Shaping a minibinder for a Chryseobacterium sorting-domain protein

Our target is a T9SS type A sorting domain-containing protein from an uncultured Chryseobacterium species, or possibly one domain of it. The site spans strands and loops, where aromatic and aliphatic side chains lie among lysines and aspartates.

Target sequence: MRRTILATNDVKADADNWVIYPNPSSAGEKLYIKTKNSRNLTVTVSDMSGRVIEKPSLSEEGNGTLRINHHLEKGVYMLQVSDGKESKSSKLIIK

Starting minibinder, 84 residues: SRVLFPFLAKSPILMENELRKEGINFRIRRLKFNDDDEEQIIPGHWLYSLVVSKKDAFLAEIIMLRLVDEGKMQLGGNQGRVVD

In silico complex, binder last:
């Protein structure tokens, strides 16, 4: 890594600004997203073929944490998080 | 090219040991989630990034998913992101 001597940029550029946990998550277990900027977030859950399964609502938990109010069955999904400017995705495992 | 796999764990040691067994060259760093990274995301867990070469990425991901399935670590966000 061509780490910049300055203390700010490369560490944050290597990190994911959004963390989804617990992942894997059990059925009935609360699922959260922690983010530096929680405003105007939307979540879309798709199956592995790309079919949209659910767009769960989000509840504010404070301190940059939102609860993802999902009704997913066991399976592997792709979870996409968007703030209208950027979108990131993560594999989500419900066990 | 290199590939990045973020993960949550109490320690990177188990992942490091498995990668060494396979002869995979890697770099693991503990990452700050934000500027005030004094708080654990889950009690006792820290965010790490694993970086491996593209040729090793498939096996590294299989190893990671096995440790996740065994309950020894959790997936981070944006898995499998290509980096410089």
């Amino acid at each position: 890594m061509r780490r910049t001597i300055l203390a700010t940029n490369d560490v944050k550029a290597d990190a994911d600004n959004w963390v989804i946990y617990p992942n894997p998550s059990s059925a009935g277990e609360k699922l959260y997203i922690k983010t530096k900027n929680s405003r105007n977030l939307t979540v879309t859950v798709s199956d592995m073929s790309g079919r949209v399964i659910e767009k769960p609502s989000l509840s504010e938990e404070g301190n940059g944490t939102l609860r993802i109010n999902h009704h997913l069955e066991k399976g592997v999904y792709m979870l996409q998080v968007s703030d209208g400017k950027e979108s990131k995705s993560s594999k989500l495992i419900i066990k | 090219s290199r590939v990045l796999f973020p993960f949550l764990a109490k320690s990177p040691i188990l992942m490091e040991n498995e990668l060494r067994k396979e002869g995979i060259n890697f770099r693991i760093r503990r990452l700050k989630f934000n500027d005030d990274d004094e708080e654990q995301i889950i009690p006792g867990h820290w965010l790490y990034s694993l970086v491996v070469s593209k040729k090793d990425a498939f096996l590294a991901e299989i190893i990671m998913l096995r440790l996740v399935d065994e309950g020894k670590m959790q997936l981070g966000g944006n898995q499998g992101r290509v980096v410089d």

At the outset, binder Leu8, Phe33 and Ile41 gather around target Val19, while binder Leu75 makes a backbone hydrogen bond with target Asn23. All structures and effects of edits here are computed predictions, not measurements.

1. We begin with L4P and I42F, and predicted binding is greatly reduced. In the starting binder, strand residue Leu4 rests against target Asp14 and loop residue Ile42 against target Tyr21. The candidate cannot be placed reliably. Proline may disrupt the strand, or phenylalanine may fit poorly, so we keep the starting design.

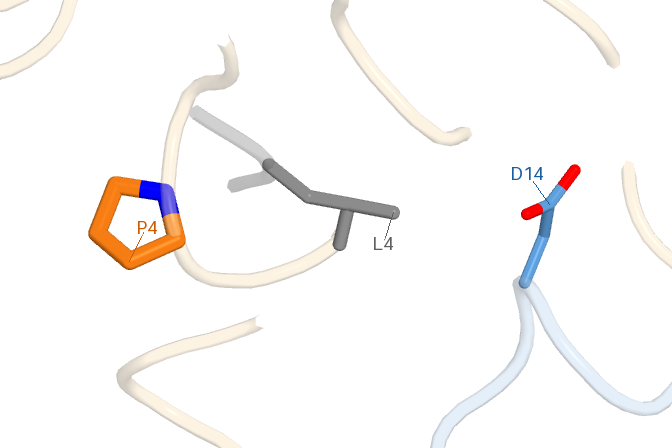
L4P overlaid on the earlier pose, with the old side chain gray, the new one orange and target Asp14 blue. These views use one predicted model apiece and draw its polar contacts as dashes; the description keeps to bonds found in a majority of the models.

2. The loop edits E39L, N78D and D84A have a strongly negative predicted effect. Binder Glu39 had hydrogen-bonded to target Asn63, and the Asn78 backbone to target Asp16; Asp84 had no lasting partner. No dependable complex emerges, perhaps partly because the new aspartate repels Asp16.

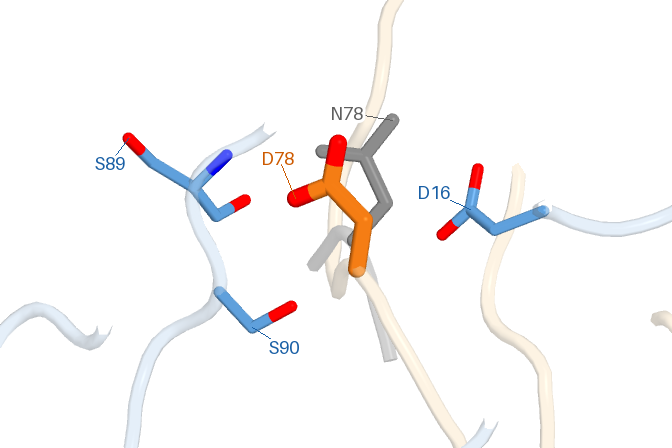
N78D with target Asp16, Ser89 and Ser90.

3. R2M and I42M are predicted to strengthen binding. Binder position 2 makes no lasting contact either way, but Met42 keeps target Tyr21 and adds Pro22, plausibly because its flexible, nonpolar chain reaches farther. Binder Gln74 also settles against target Asn23, while Asn78 loses its bond to target Asp16. Both edits enter the current lead.

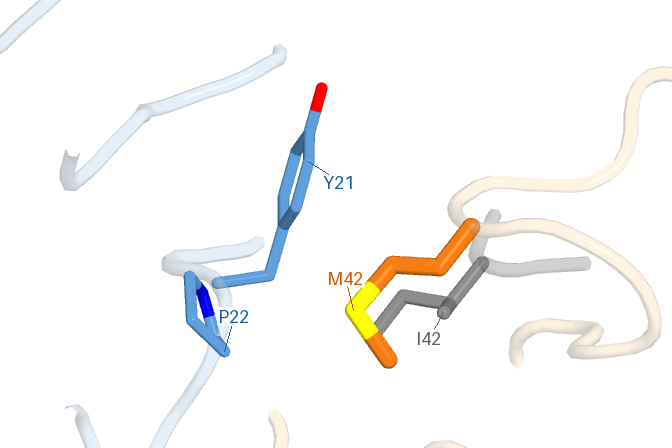
I42M with target Tyr21 and Pro22.

4. With L31I, N78P and R81Q, predicted binding is improved. The binder shifts: position 31, in its second strand, goes from grazing target Asp14 to lying against Val11 and Ala13, suitable nonpolar partners. Neighbouring binder Arg30 gains a backbone bond to target Asn9. Pro78 keeps target Trp18 and adds Lys88, while position 81 trades a salt bridge with target Asp16 for a hydrogen bond to that lysine. All three edits carry forward, their separate contributions unknown.

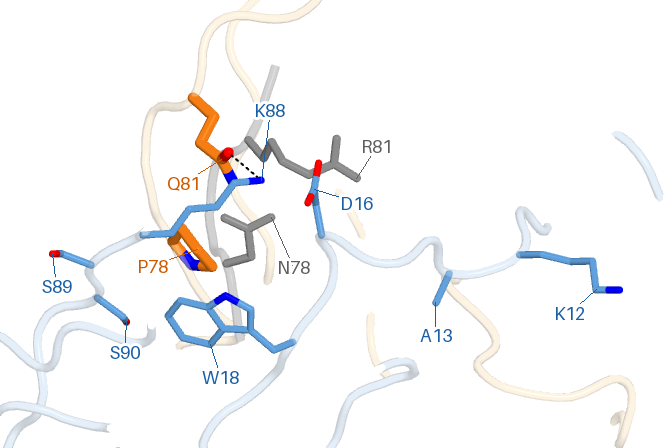
N78P and R81Q with target residues including Asp16, Trp18 and Lys88.

5. Next come P6M, D37P and M73I, whose predicted effect is strongly positive. Met6, in the first strand, only brushes target Asn17 and Trp18, and loop positions 37 and 73 still lack steady partners, so direct contacts explain little. Elsewhere, binder Gly76 and Gln79 gain backbone bonds to target Ile20 and Ser89, and binder Phe33 reaches Trp18, although binder Glu39 and Gln74 lose contacts. Removing a proline may make the strand more regular. This candidate becomes the current lead.

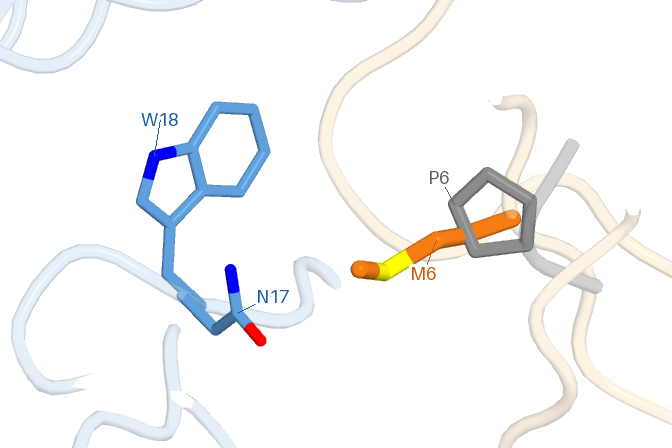
P6M with target Asn17 and Trp18.

6. I31V with L75R is predicted to weaken binding severely. Binder Ile31 had touched target Val11 and Ala13, while Leu75 nestled among target Asn23, Lys91 and Ile93. The new placement is uncertain. Valine offers less nonpolar surface, and arginine may be repelled by Lys91.

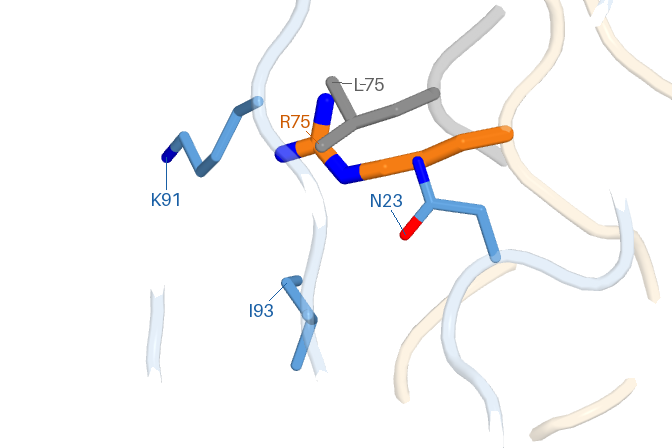
L75R with target Asn23, Lys91 and Ile93.

7. For K32Q and M42N, predicted binding is sharply reduced. Gln32 preserves the lysine's contact with target Asp10 and its backbone bonds to Val11 and Ala13. Asn42 keeps target Tyr21 but loses Pro22, and binder Gln74 loses its bond to target Asn23. The shorter, polar residue at 42 seems the likelier cause.

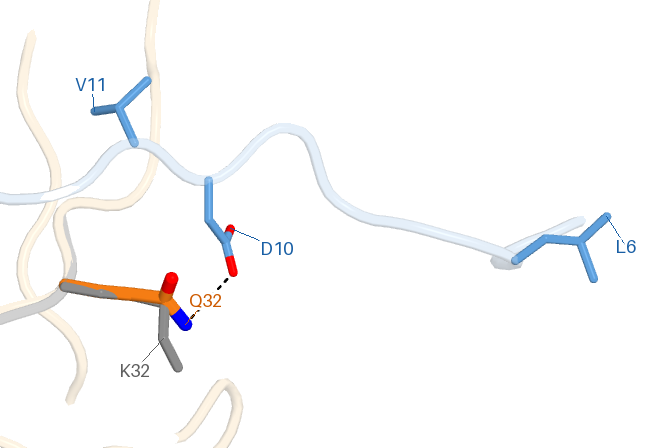
K32Q with target Leu6, Asp10 and Val11.

8. Combining L8E, R30W and K32L gives a large negative predicted effect. Binder Leu8 had covered target Val19, and Arg30 had formed a salt bridge with target Asp10, which Lys32 also touched. With no trustworthy arrangement to inspect, we can only suspect the cost of burying glutamate and removing positive charge near Asp10.

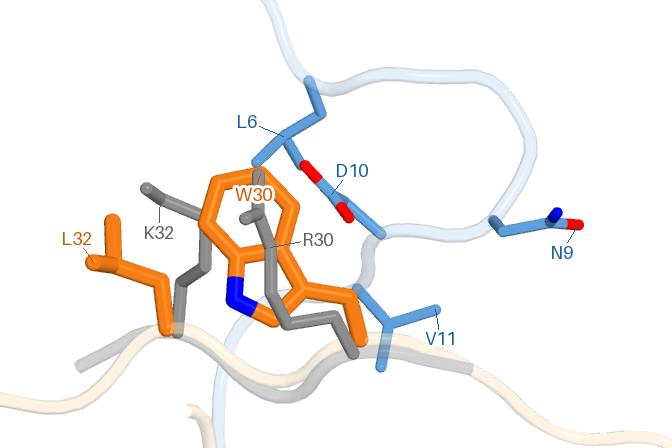
R30W and K32L overlaid on the earlier pose, with target Leu6, Asn9, Asp10 and Val11.

9. F33D and Q74S are predicted to weaken binding greatly. The binder's Phe33 ring had been surrounded by target Ala13, Asn17 to Val19, and Lys34 to Lys36. Aspartate makes only a salt bridge with Lys36, probably poor compensation for that broad contact. Ser74 just grazes target Asn23, and as the binder moves, its Arg30 leaves target Asp10.

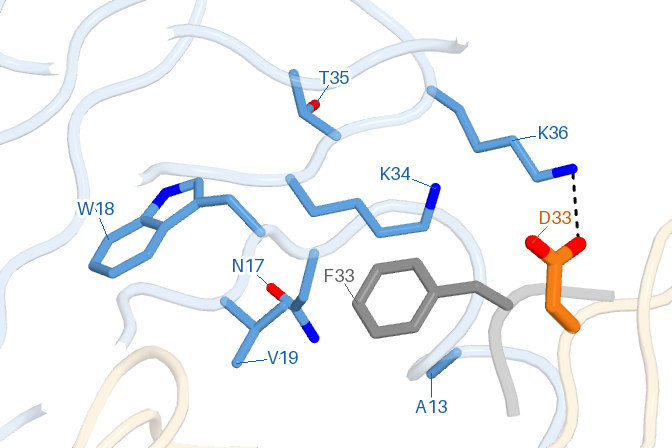
F33D with target residues including Trp18, Val19 and Lys36.

10. Now take R30F, K32E and Q74M: predicted binding is much reduced. Binder positions 30 and 32 abandon their backbone pairing with target Asn9, Val11 and Ala13, and merely skim target Arg3 to Ile5. Met74 touches target Asn23 without glutamine's hydrogen bond. A less positive strand may suit target Asp10 poorly; in the shifted complex, that aspartate pairs with binder Arg27.

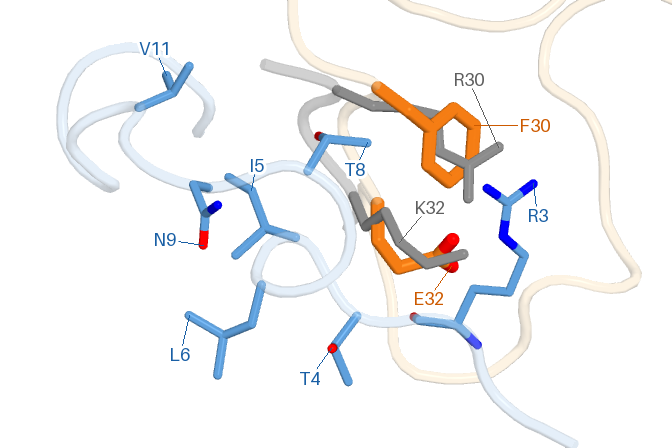
K32E and R30F with target residues including Arg3, Thr4, Ile5 and Val11.

11. The predicted effect of R30I with F33Q is strongly negative. No convincing binding geometry remains. Isoleucine cannot reproduce arginine's salt bridge to target Asp10, and glutamine lacks the ring that lay against target Trp18 and Val19. Either loss could matter.

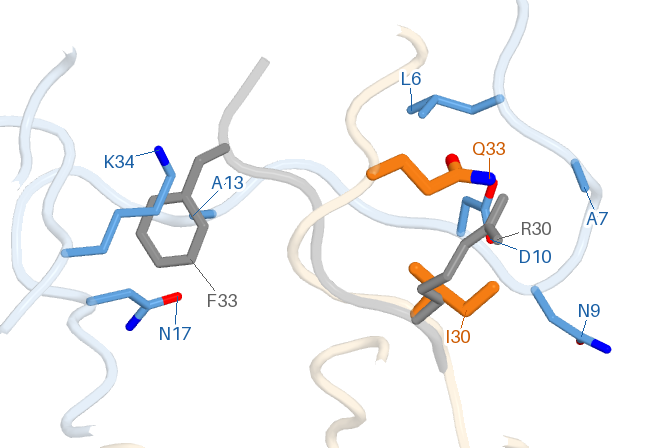
F33Q and R30I overlaid on the earlier pose, with target residues including Asp10, Ala13, Asn17 and Lys34.

12. R30K, G77Q and Q79H leave predicted binding greatly reduced. Where glycine barely reached the target, Gln77 bonds to the target Trp18 backbone and meets Ser90. But the binder shifts, His79 loses the backbone bond to target Ser89, and Lys30 holds none of arginine's contacts. Positive charge at 30 apparently does not guarantee the pairing.

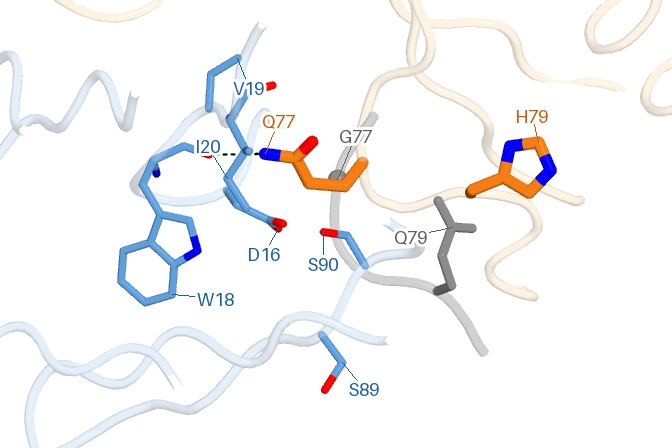
G77Q and Q79H with target residues including Trp18, Ser89 and Ser90.

13. Together, M6Q, I31Y and P37E are predicted to weaken binding substantially. Gln6 gains a hydrogen bond to target Asn17, and position 37 stays unengaged. Tyr31 leaves target Val11 and Ala13 for Asn9, which now also pairs with the binder's Lys32 backbone. The bulky ring may push the strand out of register.

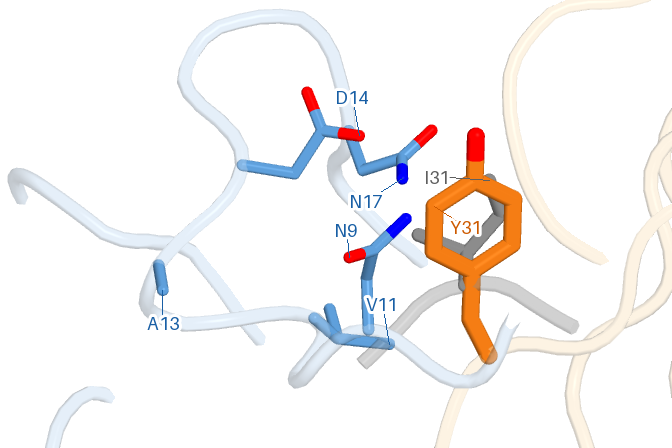
I31Y with target residues including Asn9, Val11 and Ala13.

14. With R30N, D35Q and G76S, the predicted effect is heavily negative. Binder Arg30 and Asp35 had formed salt bridges with target Asp10 and Lys12, which neutral amides cannot replace. Gly76 had bonded to the target Ile20 backbone, where serine might crowd the loop. The candidate has no reliable placement, so these reasons are tentative.

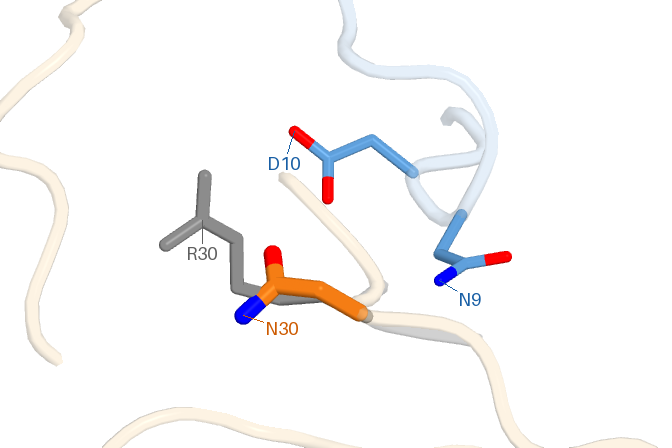
R30N overlaid on the earlier pose, with target Asn9 and Asp10.

15. After R30Y, I31D and L75I, predicted binding is steeply reduced. Ile75 retains leucine's contacts with target Asn23, Lys91 and Ile93, which points suspicion toward the second strand. There, Tyr30 disengages, Asp31 exchanges target Val11 and Ala13 for a faint touch of Asp14, and binder Lys32 loses its backbone pairing as the complex shifts.

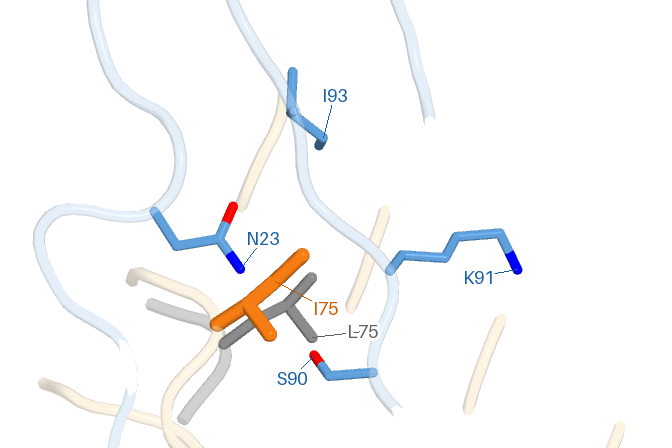
L75I with target Asn23, Ser90, Lys91 and Ile93.

16. V68L and Q74V are predicted to weaken binding considerably. Helix position 68 still meets target Pro24, while Val74 touches target Pro22 but cannot make glutamine's bond to the Asn23 backbone. Binder Ile41, Leu75 and Gly76 also lose their holds on target Val19, Lys91 and Ile20, respectively. Added bulk or the missing bond may unsettle these loops.

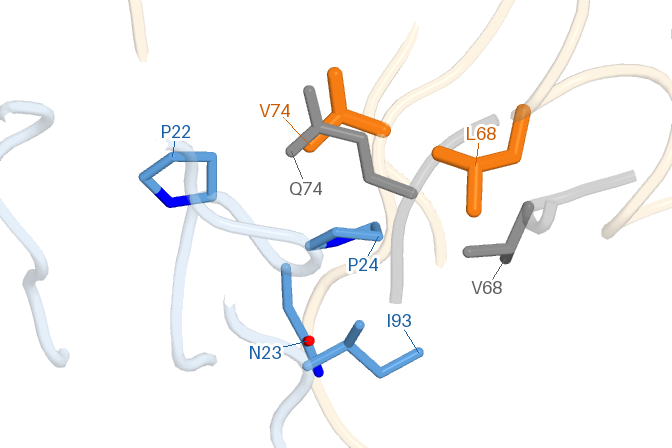
V68L and Q74V with target Pro22, Asn23, Pro24 and Ile93.

The best design overall is candidate 5, carrying R2M, P6M, L31I, D37P, I42M, M73I, N78P and R81Q. Its predicted binding is greatly improved over the start, and its interface is modelled with confidence.

Final sequence: SMVLFMFLAKSPILMENELRKEGINFRIRRIKFNDDPEEQIMPGHWLYSLVVSKKDAFLAEIIMLRLVDEGKIQLGGPQGQVVD

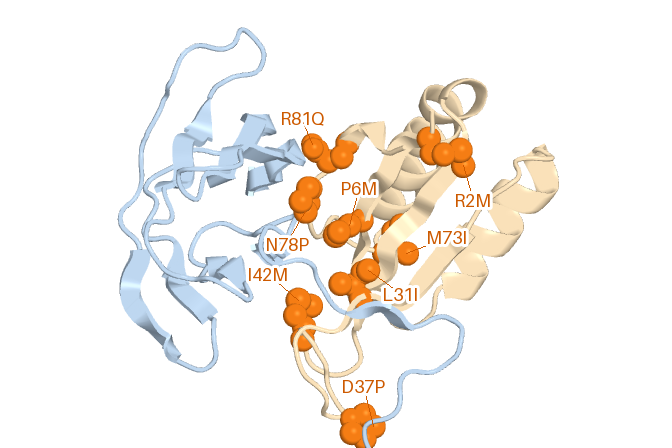
The whole final complex, with the target pale blue, the binder pale orange and side chains that differ from the start as orange spheres.

So what does this target want? Because edits always come in groups, lessons about single positions are inferences. The predictions favor a binder strand paired with the backbone of target Asn9, Val11 and Ala13, with arginine at 30 for target Asp10 and isoleucine at 31 for the small nonpolar patch. They favor an aromatic ring at 33 beside target Trp18 and Val19, nonpolar support from binder Leu8 and Ile41, and methionine at 42 spanning target Tyr21 and Pro22.

Along the binder's later loop, the preferred pattern is a hydrogen-bond donor at 74, an aliphatic side chain at 75, and backbone bonds from Gly76 and Gln79, with Pro78 and nearby Gln81 against target Lys88. The predictions disfavor charged or polar residues at the nonpolar contacts, a bulky ring at 31, loss of the salt bridges, and possibly proline in the first strand. A new hydrogen bond or salt bridge is not expected to pay for displacing the paired strand.